The target is a site-specific integrase from Globicatella.

Target sequence: MKDEVYQAPYYDAEQLEHFLRCVKAMNNPQEYIMFRVIAYTGIRQGEMCGLRWSDFDELNGTLSIRRTVARGKDYKKIIQTPKTIAGERVIPLDKQTIKDLKEWRKIQREMMLLHGYNTNSPEQFIITNEFNDFQYAAHPYAVLKKVRKTYKIDPITVHGLRHTHVCLLLEAGVSVKEVQDRMGHESTDMVLEVYSHINKKKKKEIGNIFAEHVSQNH

Starting minibinder sequence: MSESAAEKLGLGKYTFEQIAQEVIEQMDVDESGEVTLLELKHFMVDMAPEIYKDVNEFFQEKGLSSMLYKKFTKEELASLLEEFKKEQ

Predicted starting complex, target first:
Amino acid sequence: MKDEVYQAPYYDAEQLEHFLRCVKAMNNPQEYIMFRVIAYTGIRQGEMCGLRWSDFDELNGTLSIRRTVARGKDYKKIIQTPKTIAGERVIPLDKQTIKDLKEWRKIQREMMLLHGYNTNSPEQFIITNEFNDFQYAAHPYAVLKKVRKTYKIDPITVHGLRHTHVCLLLEAGVSVKEVQDRMGHESTDMVLEVYSHINKKKKKEIGNIFAEHVSQNH
Amino acid sequence: MSESAAEKLGLGKYTFEQIAQEVIEQMDVDESGEVTLLELKHFMVDMAPEIYKDVNEFFQEKGLSSMLYKKFTKEELASLLEEFKKEQ
Repeated sequence: MKDEVYQAPYYDAEQLEHFLRCVKAMNNPQEYIMFRVIAYTGIRQGEMCGLRWSDFDELNGTLSIRRTVARGKDYKKIIQTPKTIAGERVIPLDKQTIKDLKEWRKIQREMMLLHGYNTNSPEQFIITNEFNDFQYAAHPYAVLKKVRKTYKIDPITVHGLRHTHVCLLLEAGVSVKEVQDRMGHESTDMVLEVYSHINKKKKKEIGNIFAEHVSQNH
Repeated sequence: MSESAAEKLGLGKYTFEQIAQEVIEQMDVDESGEVTLLELKHFMVDMAPEIYKDVNEFFQEKGLSSMLYKKFTKEELASLLEEFKKEQ
């Protein structure tokens, strides 16, 4: 039963931190921030590639997930999701990810200015190609392959980082509903599958939990 | 006019074998040449999140939800993608 949930590789916390250290060692700050955000928010690779600075609320420490870059068109224009898309959501960020995003914005400004691009607009993509346009949706996968070829890391996919995010949140005691809201409604089955395996001990103790609660209210 | 779920996945522009090859390249971590149906499902939703209801319905209607951990070759994945396009 547990193997059915974990047939695809996922990381524990130590493996995830090792992976991010390896990405950082590639000495490409855009590649680092890309995987930092994916790992610490669990968003899809196409959602990462579609992020603009207007989606980052520095004051409140959030990212708004409003669109994805999709493969089905020529990718000459970003595919924007309709307002009613189930995946639209706001994700609170940890302090380090906020700090890293702020640092990347400064670095992006300097690097792109050298190439003749002004990146001050709120509509500026967080992740770009060398022409200051959005990356293809498979770009995170291509970088992941490069990291795997360069460093000794346990095998993983970009989706595996997203699965890792779910696993680690549920292990930390975040509720299923909160994880589902964070991941987008399209991932409900995956979240429930992971939840059932992680909370197996809790299921065995439900009767005791009820009895203990009742006795405490006397 | 709106794009079909298959078109959003790229099936109107790429062959079923091309998309199946991409599934293998992105999801086949152990380099076995095969991926599970669960990995195919995740790929489809990750590439085009707005079609997740069409993907779920397809898996339910074809009885694939009970087979999620079975390994499939590129050719078998291409056949499933062809069936998905036929169902819209």

All structures and binding outcomes described here are computed predictions, not measurements.

## Variant 1: Y52K

Binder Y52, in helix 4, rests against target E186. When placed in the parent sequence (the best design so far), Y52K shifts predicted binding very unfavorably, and the swap is dropped. No reliable bound arrangement emerges. Although lysine could in principle pair with the glutamate, its flexible chain apparently cannot stand in for tyrosine.

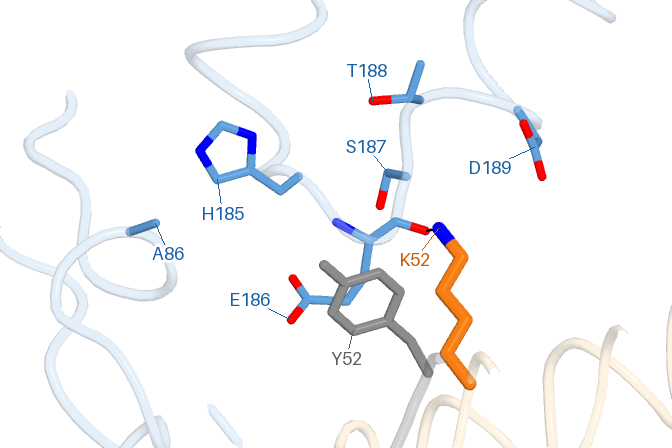
The Y52K swap near target H185, E186 and D189, with the old side chain in gray, the new one in orange and target residues in blue. The close-ups each come from a single predicted structure, whose polar contacts are dashed; a bond that most other predictions lack is treated as absent in the text.

## Variant 2: K13Q

K13 lies in a binder loop and only grazes target G72 and D74. With K13Q, binding is expected to increase, and this variant becomes the parent sequence. Q13 settles against target K73. A neutral amide is probably easier to accommodate beside that lysine than a second positive charge.

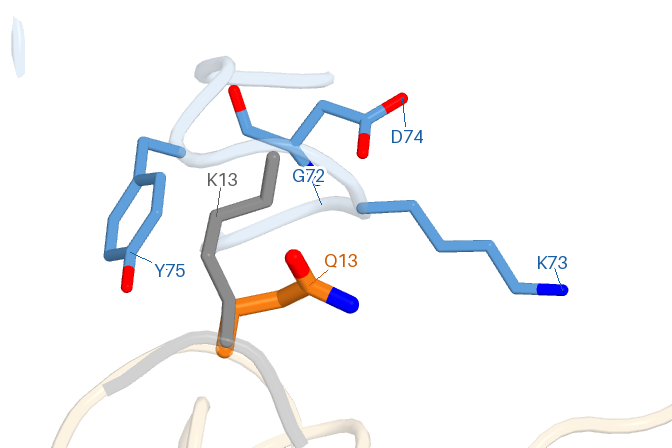
The K13Q swap with target G72, K73, D74 and Y75.

## Variant 3: I19T

I19, in binder helix 2, makes only marginal contact with target R71. When I19T is modeled, the complex is greatly stabilized, and the swap is carried forward. T19 both lies against R71 and hydrogen-bonds to it, and binder M47 gains contact with the same arginine. Threonine keeps the branched shape of isoleucine but is smaller and carries a hydroxyl, which likely suits this polar partner.

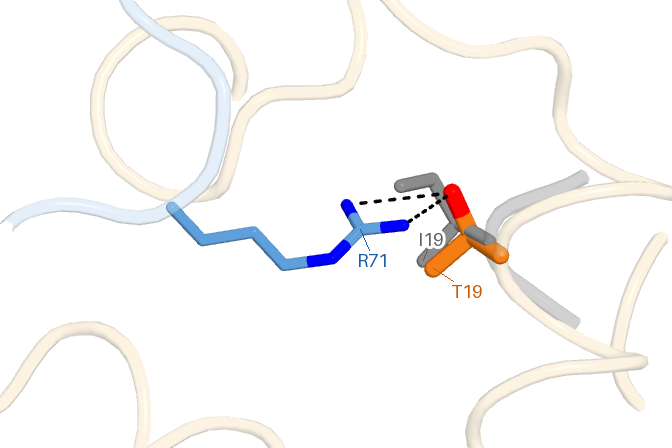
The I19T swap with target R71.

## Variant 4: D46F

D46, in binder helix 3, sits against target R44 and H159, forming a salt bridge with the first and a hydrogen bond with the second. With D46F present, the binder's hold is predicted to loosen sharply, so D46 stays. The variant cannot be placed on the target with confidence. Phenylalanine can form neither polar link, and its bulk may also crowd the site.

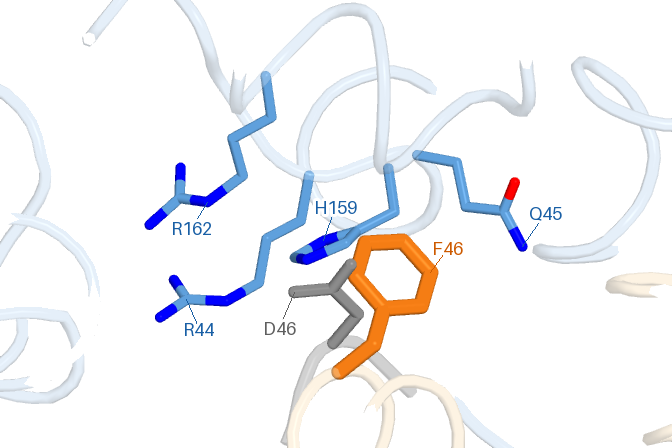
The D46F swap with target R44, Q45, H159 and R162.

## Variant 5: E22Y

E22, in binder helix 2, lies alongside target R71 and forms a salt bridge with it. For the E22Y variant, predicted affinity falls far below that of the parent sequence, which is retained. The binding geometry becomes uncertain, suggesting that an aromatic ring does not make up for the lost negative charge beside R71.

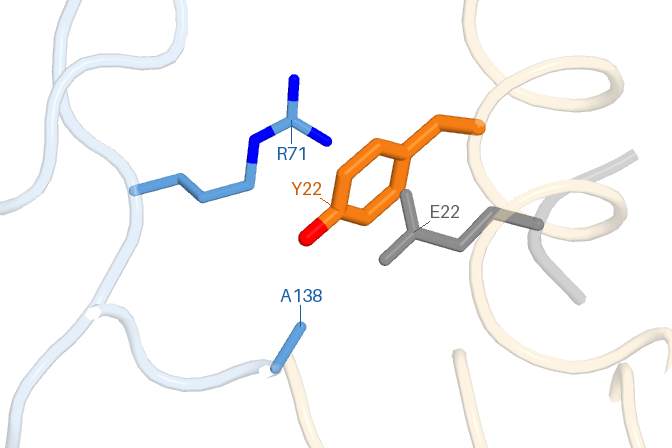
The E22Y swap with target R71 and A138.

## Variant 6: T19Q

This swap replaces the binder's helix 2 threonine, which touches and hydrogen-bonds to target R71. The computed outcome of T19Q is a large loss of binding, and T19 is kept. No well-defined complex is obtained. Glutamine can also form hydrogen bonds, so polarity alone seems insufficient, and the short reach of threonine probably matters.

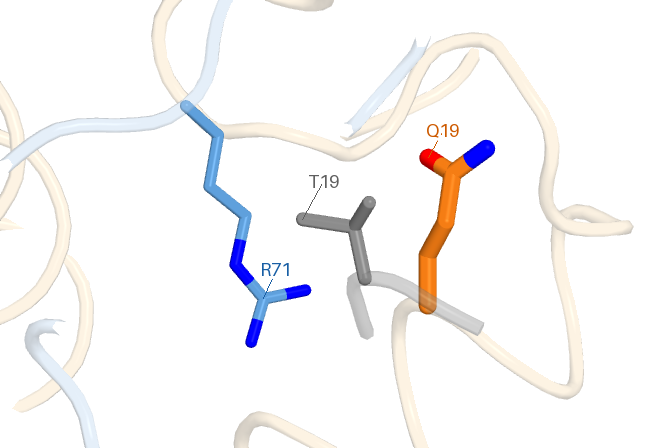
The T19Q swap with target R71.

## Variant 7: E39M

E39, in binder helix 3, hydrogen-bonds to target Y6. Placed in the parent sequence, E39M shifts predicted binding strongly for the worse and is discarded. M39 contacts target A8 instead. The small nonpolar contact appears to be poor compensation for the lost hydrogen bond and charge.

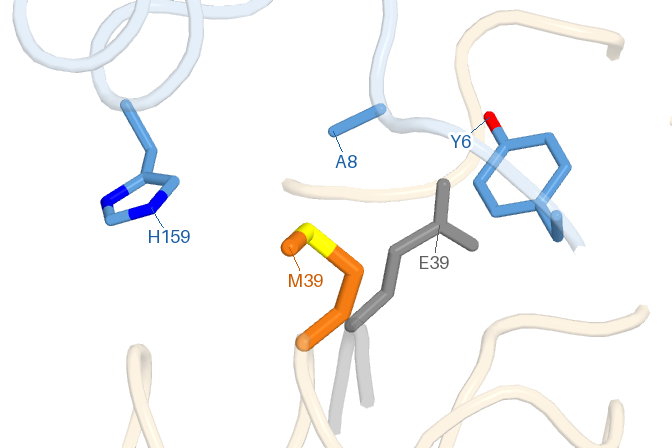
The E39M swap with target Y6, A8 and H159.

## Variant 8: M47Y

M47, in binder helix 3, nestles against target R71 and A137. Once M47Y is introduced, binding is expected to increase, and the swap joins the parent sequence. Y47 keeps both contacts and adds a hydrogen bond to target Q45, while binder E25 loses its packing against target Y141. The ring likely fills the space methionine occupied while bringing a hydroxyl within reach of a polar partner.

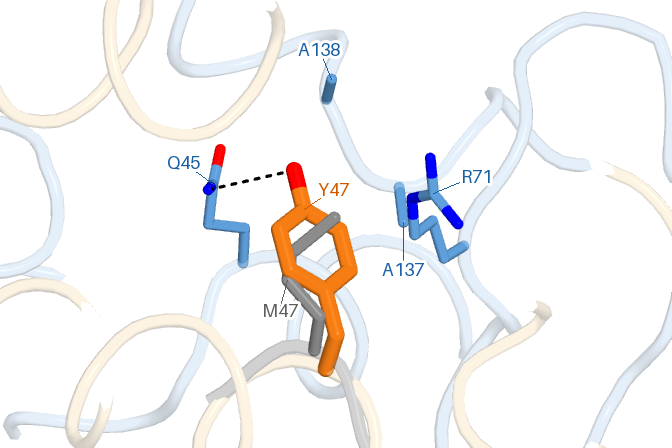
The M47Y swap with target Q45, R71, A137 and A138.

## Variant 9: L9M

L9, in binder helix 1, makes a backbone hydrogen bond to target R71. When L9M is modeled, the complex is strongly destabilized, and leucine is retained. M9 preserves the hydrogen bond, but binder D46 no longer fits closely against target H159. The local contacts do not explain the result, though a subtle shift in how the binder sits is possible.

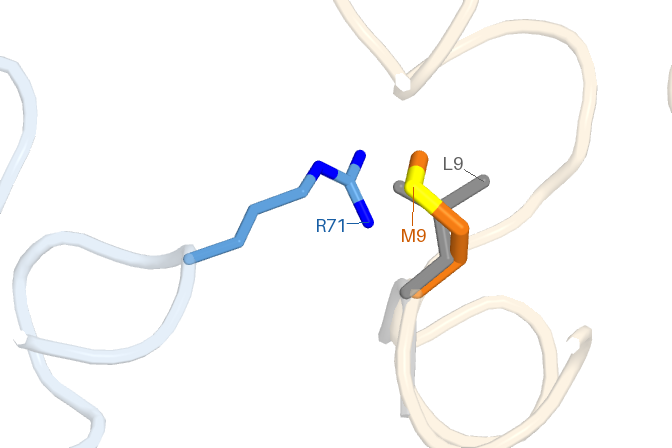
The L9M swap with target R71.

## Variant 10: P49R

P49, in the loop after binder helix 3, touches target R44 and E186. With P49R in place, the binder's predicted hold loosens greatly, and the swap is not adopted. The variant finds no dependable position on the target. Arginine removes the rigidity of proline and brings a long, positive side chain near R44, either of which could be responsible.

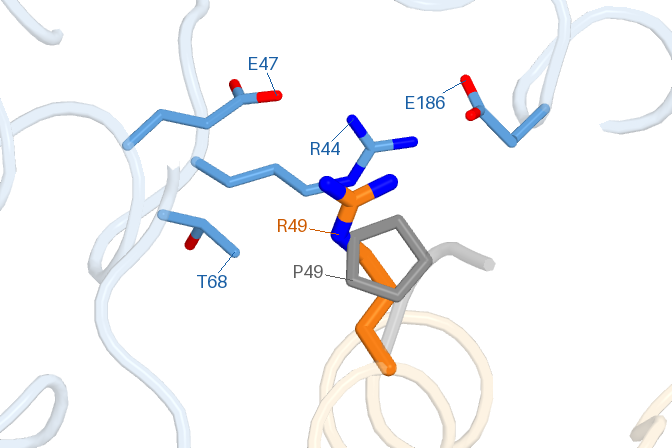
The P49R swap with target R44, E47, T68 and E186.

## Variant 11: T19L

Binder T19 engages target R71 from helix 2 through close contact and a hydrogen bond. For the T19L variant, predicted affinity falls steeply, and the parent sequence stands. L19 has no consistent target contact. Binder L9 and F43 also lose their links to R71, and binder E3 loses its salt bridge to target K77, although binder T36 now touches target Y6. Since isoleucine, glutamine and leucine all fare much worse than threonine, the position seems to need both small size and hydrogen bonding.

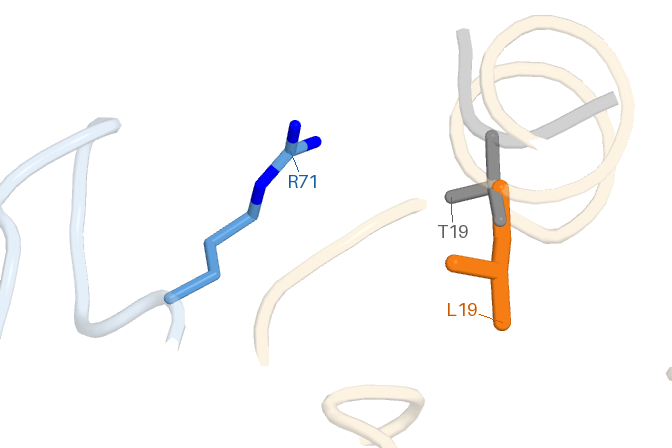
The T19L swap with target R71.

## Variant 12: E3F

E3, in the binder's N-terminal loop, forms a salt bridge with target K77. The predicted outcome of E3F is a large loss of binding, so glutamate remains. F3 merely brushes target Y75. The swap trades a charge pair for a hydrophobic ring with little to rest on, which probably accounts for the loss.

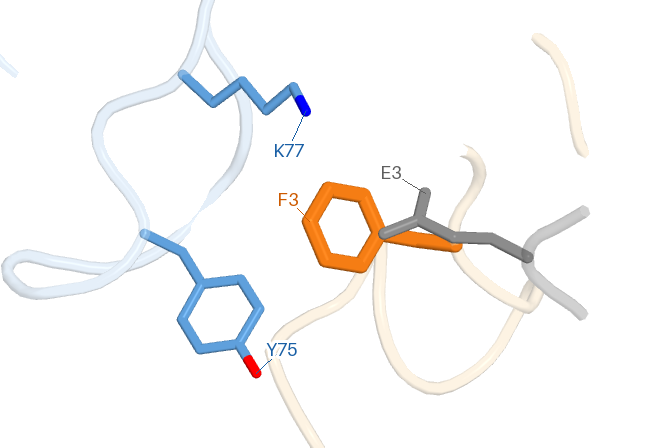
The E3F swap with target Y75 and K77.

## Variant 13: L9E

Binder L9, in helix 1, reaches target R71 through a backbone hydrogen bond. Introduced into the parent sequence, L9E shifts computed binding very unfavorably and is set aside. The bound orientation is left unresolved. Because both methionine and glutamate do poorly, the shape of leucine may help position helix 1, a role its target contact alone would not reveal.

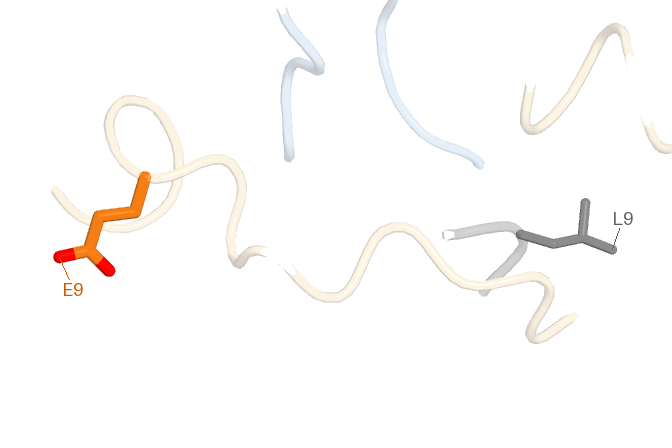
The L9E variant overlaid on the parent's pose, with no target residue close enough to draw.

## Variant 14: Y52F

Y52F removes only the hydroxyl from the binder's helix 4 tyrosine, which leans on target E186. For this variant, binding is expected to decrease greatly relative to the parent sequence, and Y52 is kept. No trustworthy placement results. Together with Y52K, this suggests that the whole phenol group matters, but Y52 shows no hydrogen bond to the target, so the contacts leave the hydroxyl's role unexplained.

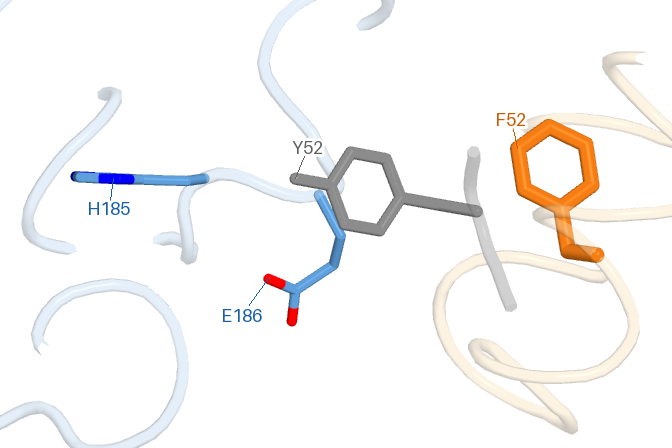
The Y52F variant overlaid on the parent's pose, with target H185 and E186.

## Variant 15: E25K

E25, in binder helix 2, makes a backbone hydrogen bond to target Y141. When E25K is modeled, the complex is heavily destabilized, and the swap is rejected. K25 keeps that bond and also lies against Y141, while binder Q13 gains a hydrogen bond to the backbone of target K73 and binder Y52 touches target A86. However, the salt bridges from binder E3 and E22 to target K77 and R71 disappear, as does the packing of binder D46 against target H159. The charge reversal may disturb these pairings, at a cost that outweighs the added contacts.

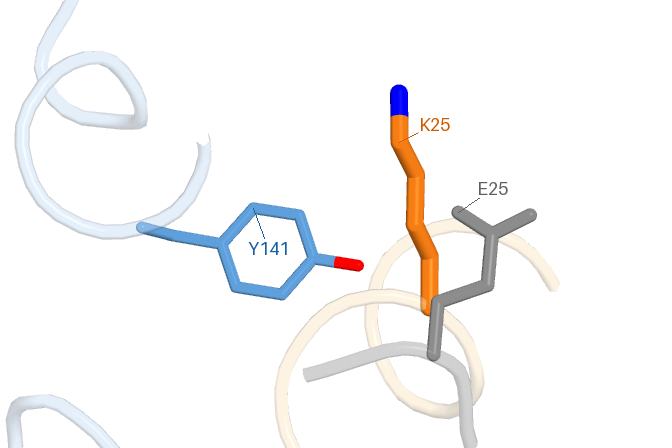
The E25K swap with target Y141.

## Variant 16: Q26E

Q26, in binder helix 2, hydrogen-bonds to target Q45 and rests on target Y141. With Q26E present, the binder's hold is predicted to loosen severely, so glutamine stays. The complex has no clearly defined geometry. Glutamate is nearly the same shape, so the likely cause is the loss of a hydrogen-bond donor or the cost of burying a charge.

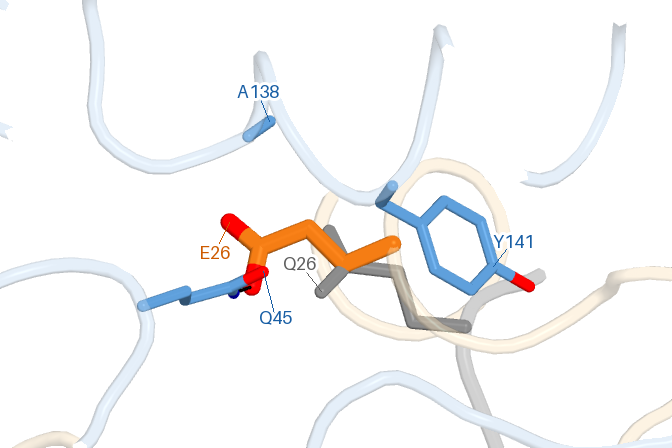
The Q26E swap with target Q45, A138 and Y141.

## Variant 17: Y14P

Y14, in the binder loop preceding helix 2, lies across target R71, G72 and Y75. For the Y14P variant, computed affinity falls sharply, and the parent sequence is unchanged. No convincing binding mode is found. Proline removes the broad aromatic surface and may also bend the loop away from the target.

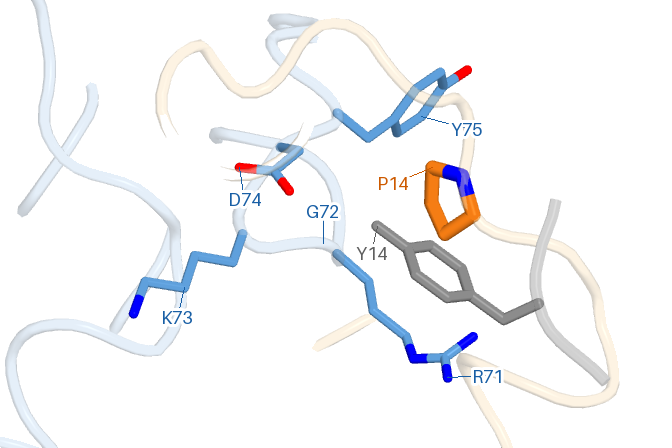
The Y14P variant overlaid on the parent's pose, with target R71 through Y75.

## Final design

The best design carries K13Q, I19T and M47Y. It is predicted to bind far better than the starting sequence, and its interface is modeled with confidence. In this complex, binder Q13 lies against target Y75 rather than K73.

Final sequence: MSESAAEKLGLGQYTFEQTAQEVIEQMDVDESGEVTLLELKHFMVDYAPEIYKDVNEFFQEKGLSSMLYKKFTKEELASLLEEFKKEQ

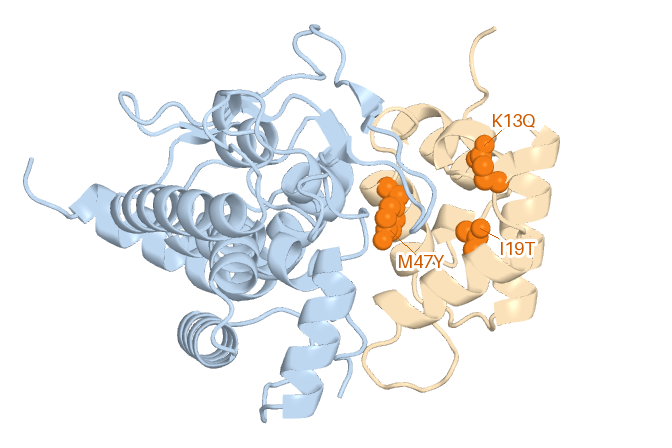
The whole final complex, with the target in pale blue, the binder in pale orange and the side chains that differ from the start as orange spheres.

## What the predictions favor

The predictions favor a binder that surrounds target R71 with complementary groups: a small hydroxyl-bearing side chain at position 19, an acid at 22, aromatic rings at 14, 43 and 47, and a backbone hydrogen bond from leucine at 9. Threonine at 19 gives the largest predicted gain. Nearby, neutral glutamine is preferred to lysine at binder position 13, and an acid at position 3 pairs with target K77.

Elsewhere, the modeled interface relies on specific polar partners. Binder D46 links target R44 and H159, the amide of binder Q26 and the tyrosine at 47 hydrogen-bond to target Q45, and glutamate is preferred to methionine at binder position 39. Beside target E186, the favored binder residues are proline at 49 and tyrosine at 52. Binder M27, V29, L38, K41, H42, V45 and Y69 also contact the target, but their preferences are untested.

The predictions disfavor replacing the binder's interface acids with hydrophobic or aromatic residues, adding positive charge at 25, 49 or 52, adding negative charge at 9 or 26, enlarging residue 19, and placing proline at 14. They also argue against treating similar side chains as interchangeable, since L9M, Q26E and Y52F each cause a large loss of predicted binding.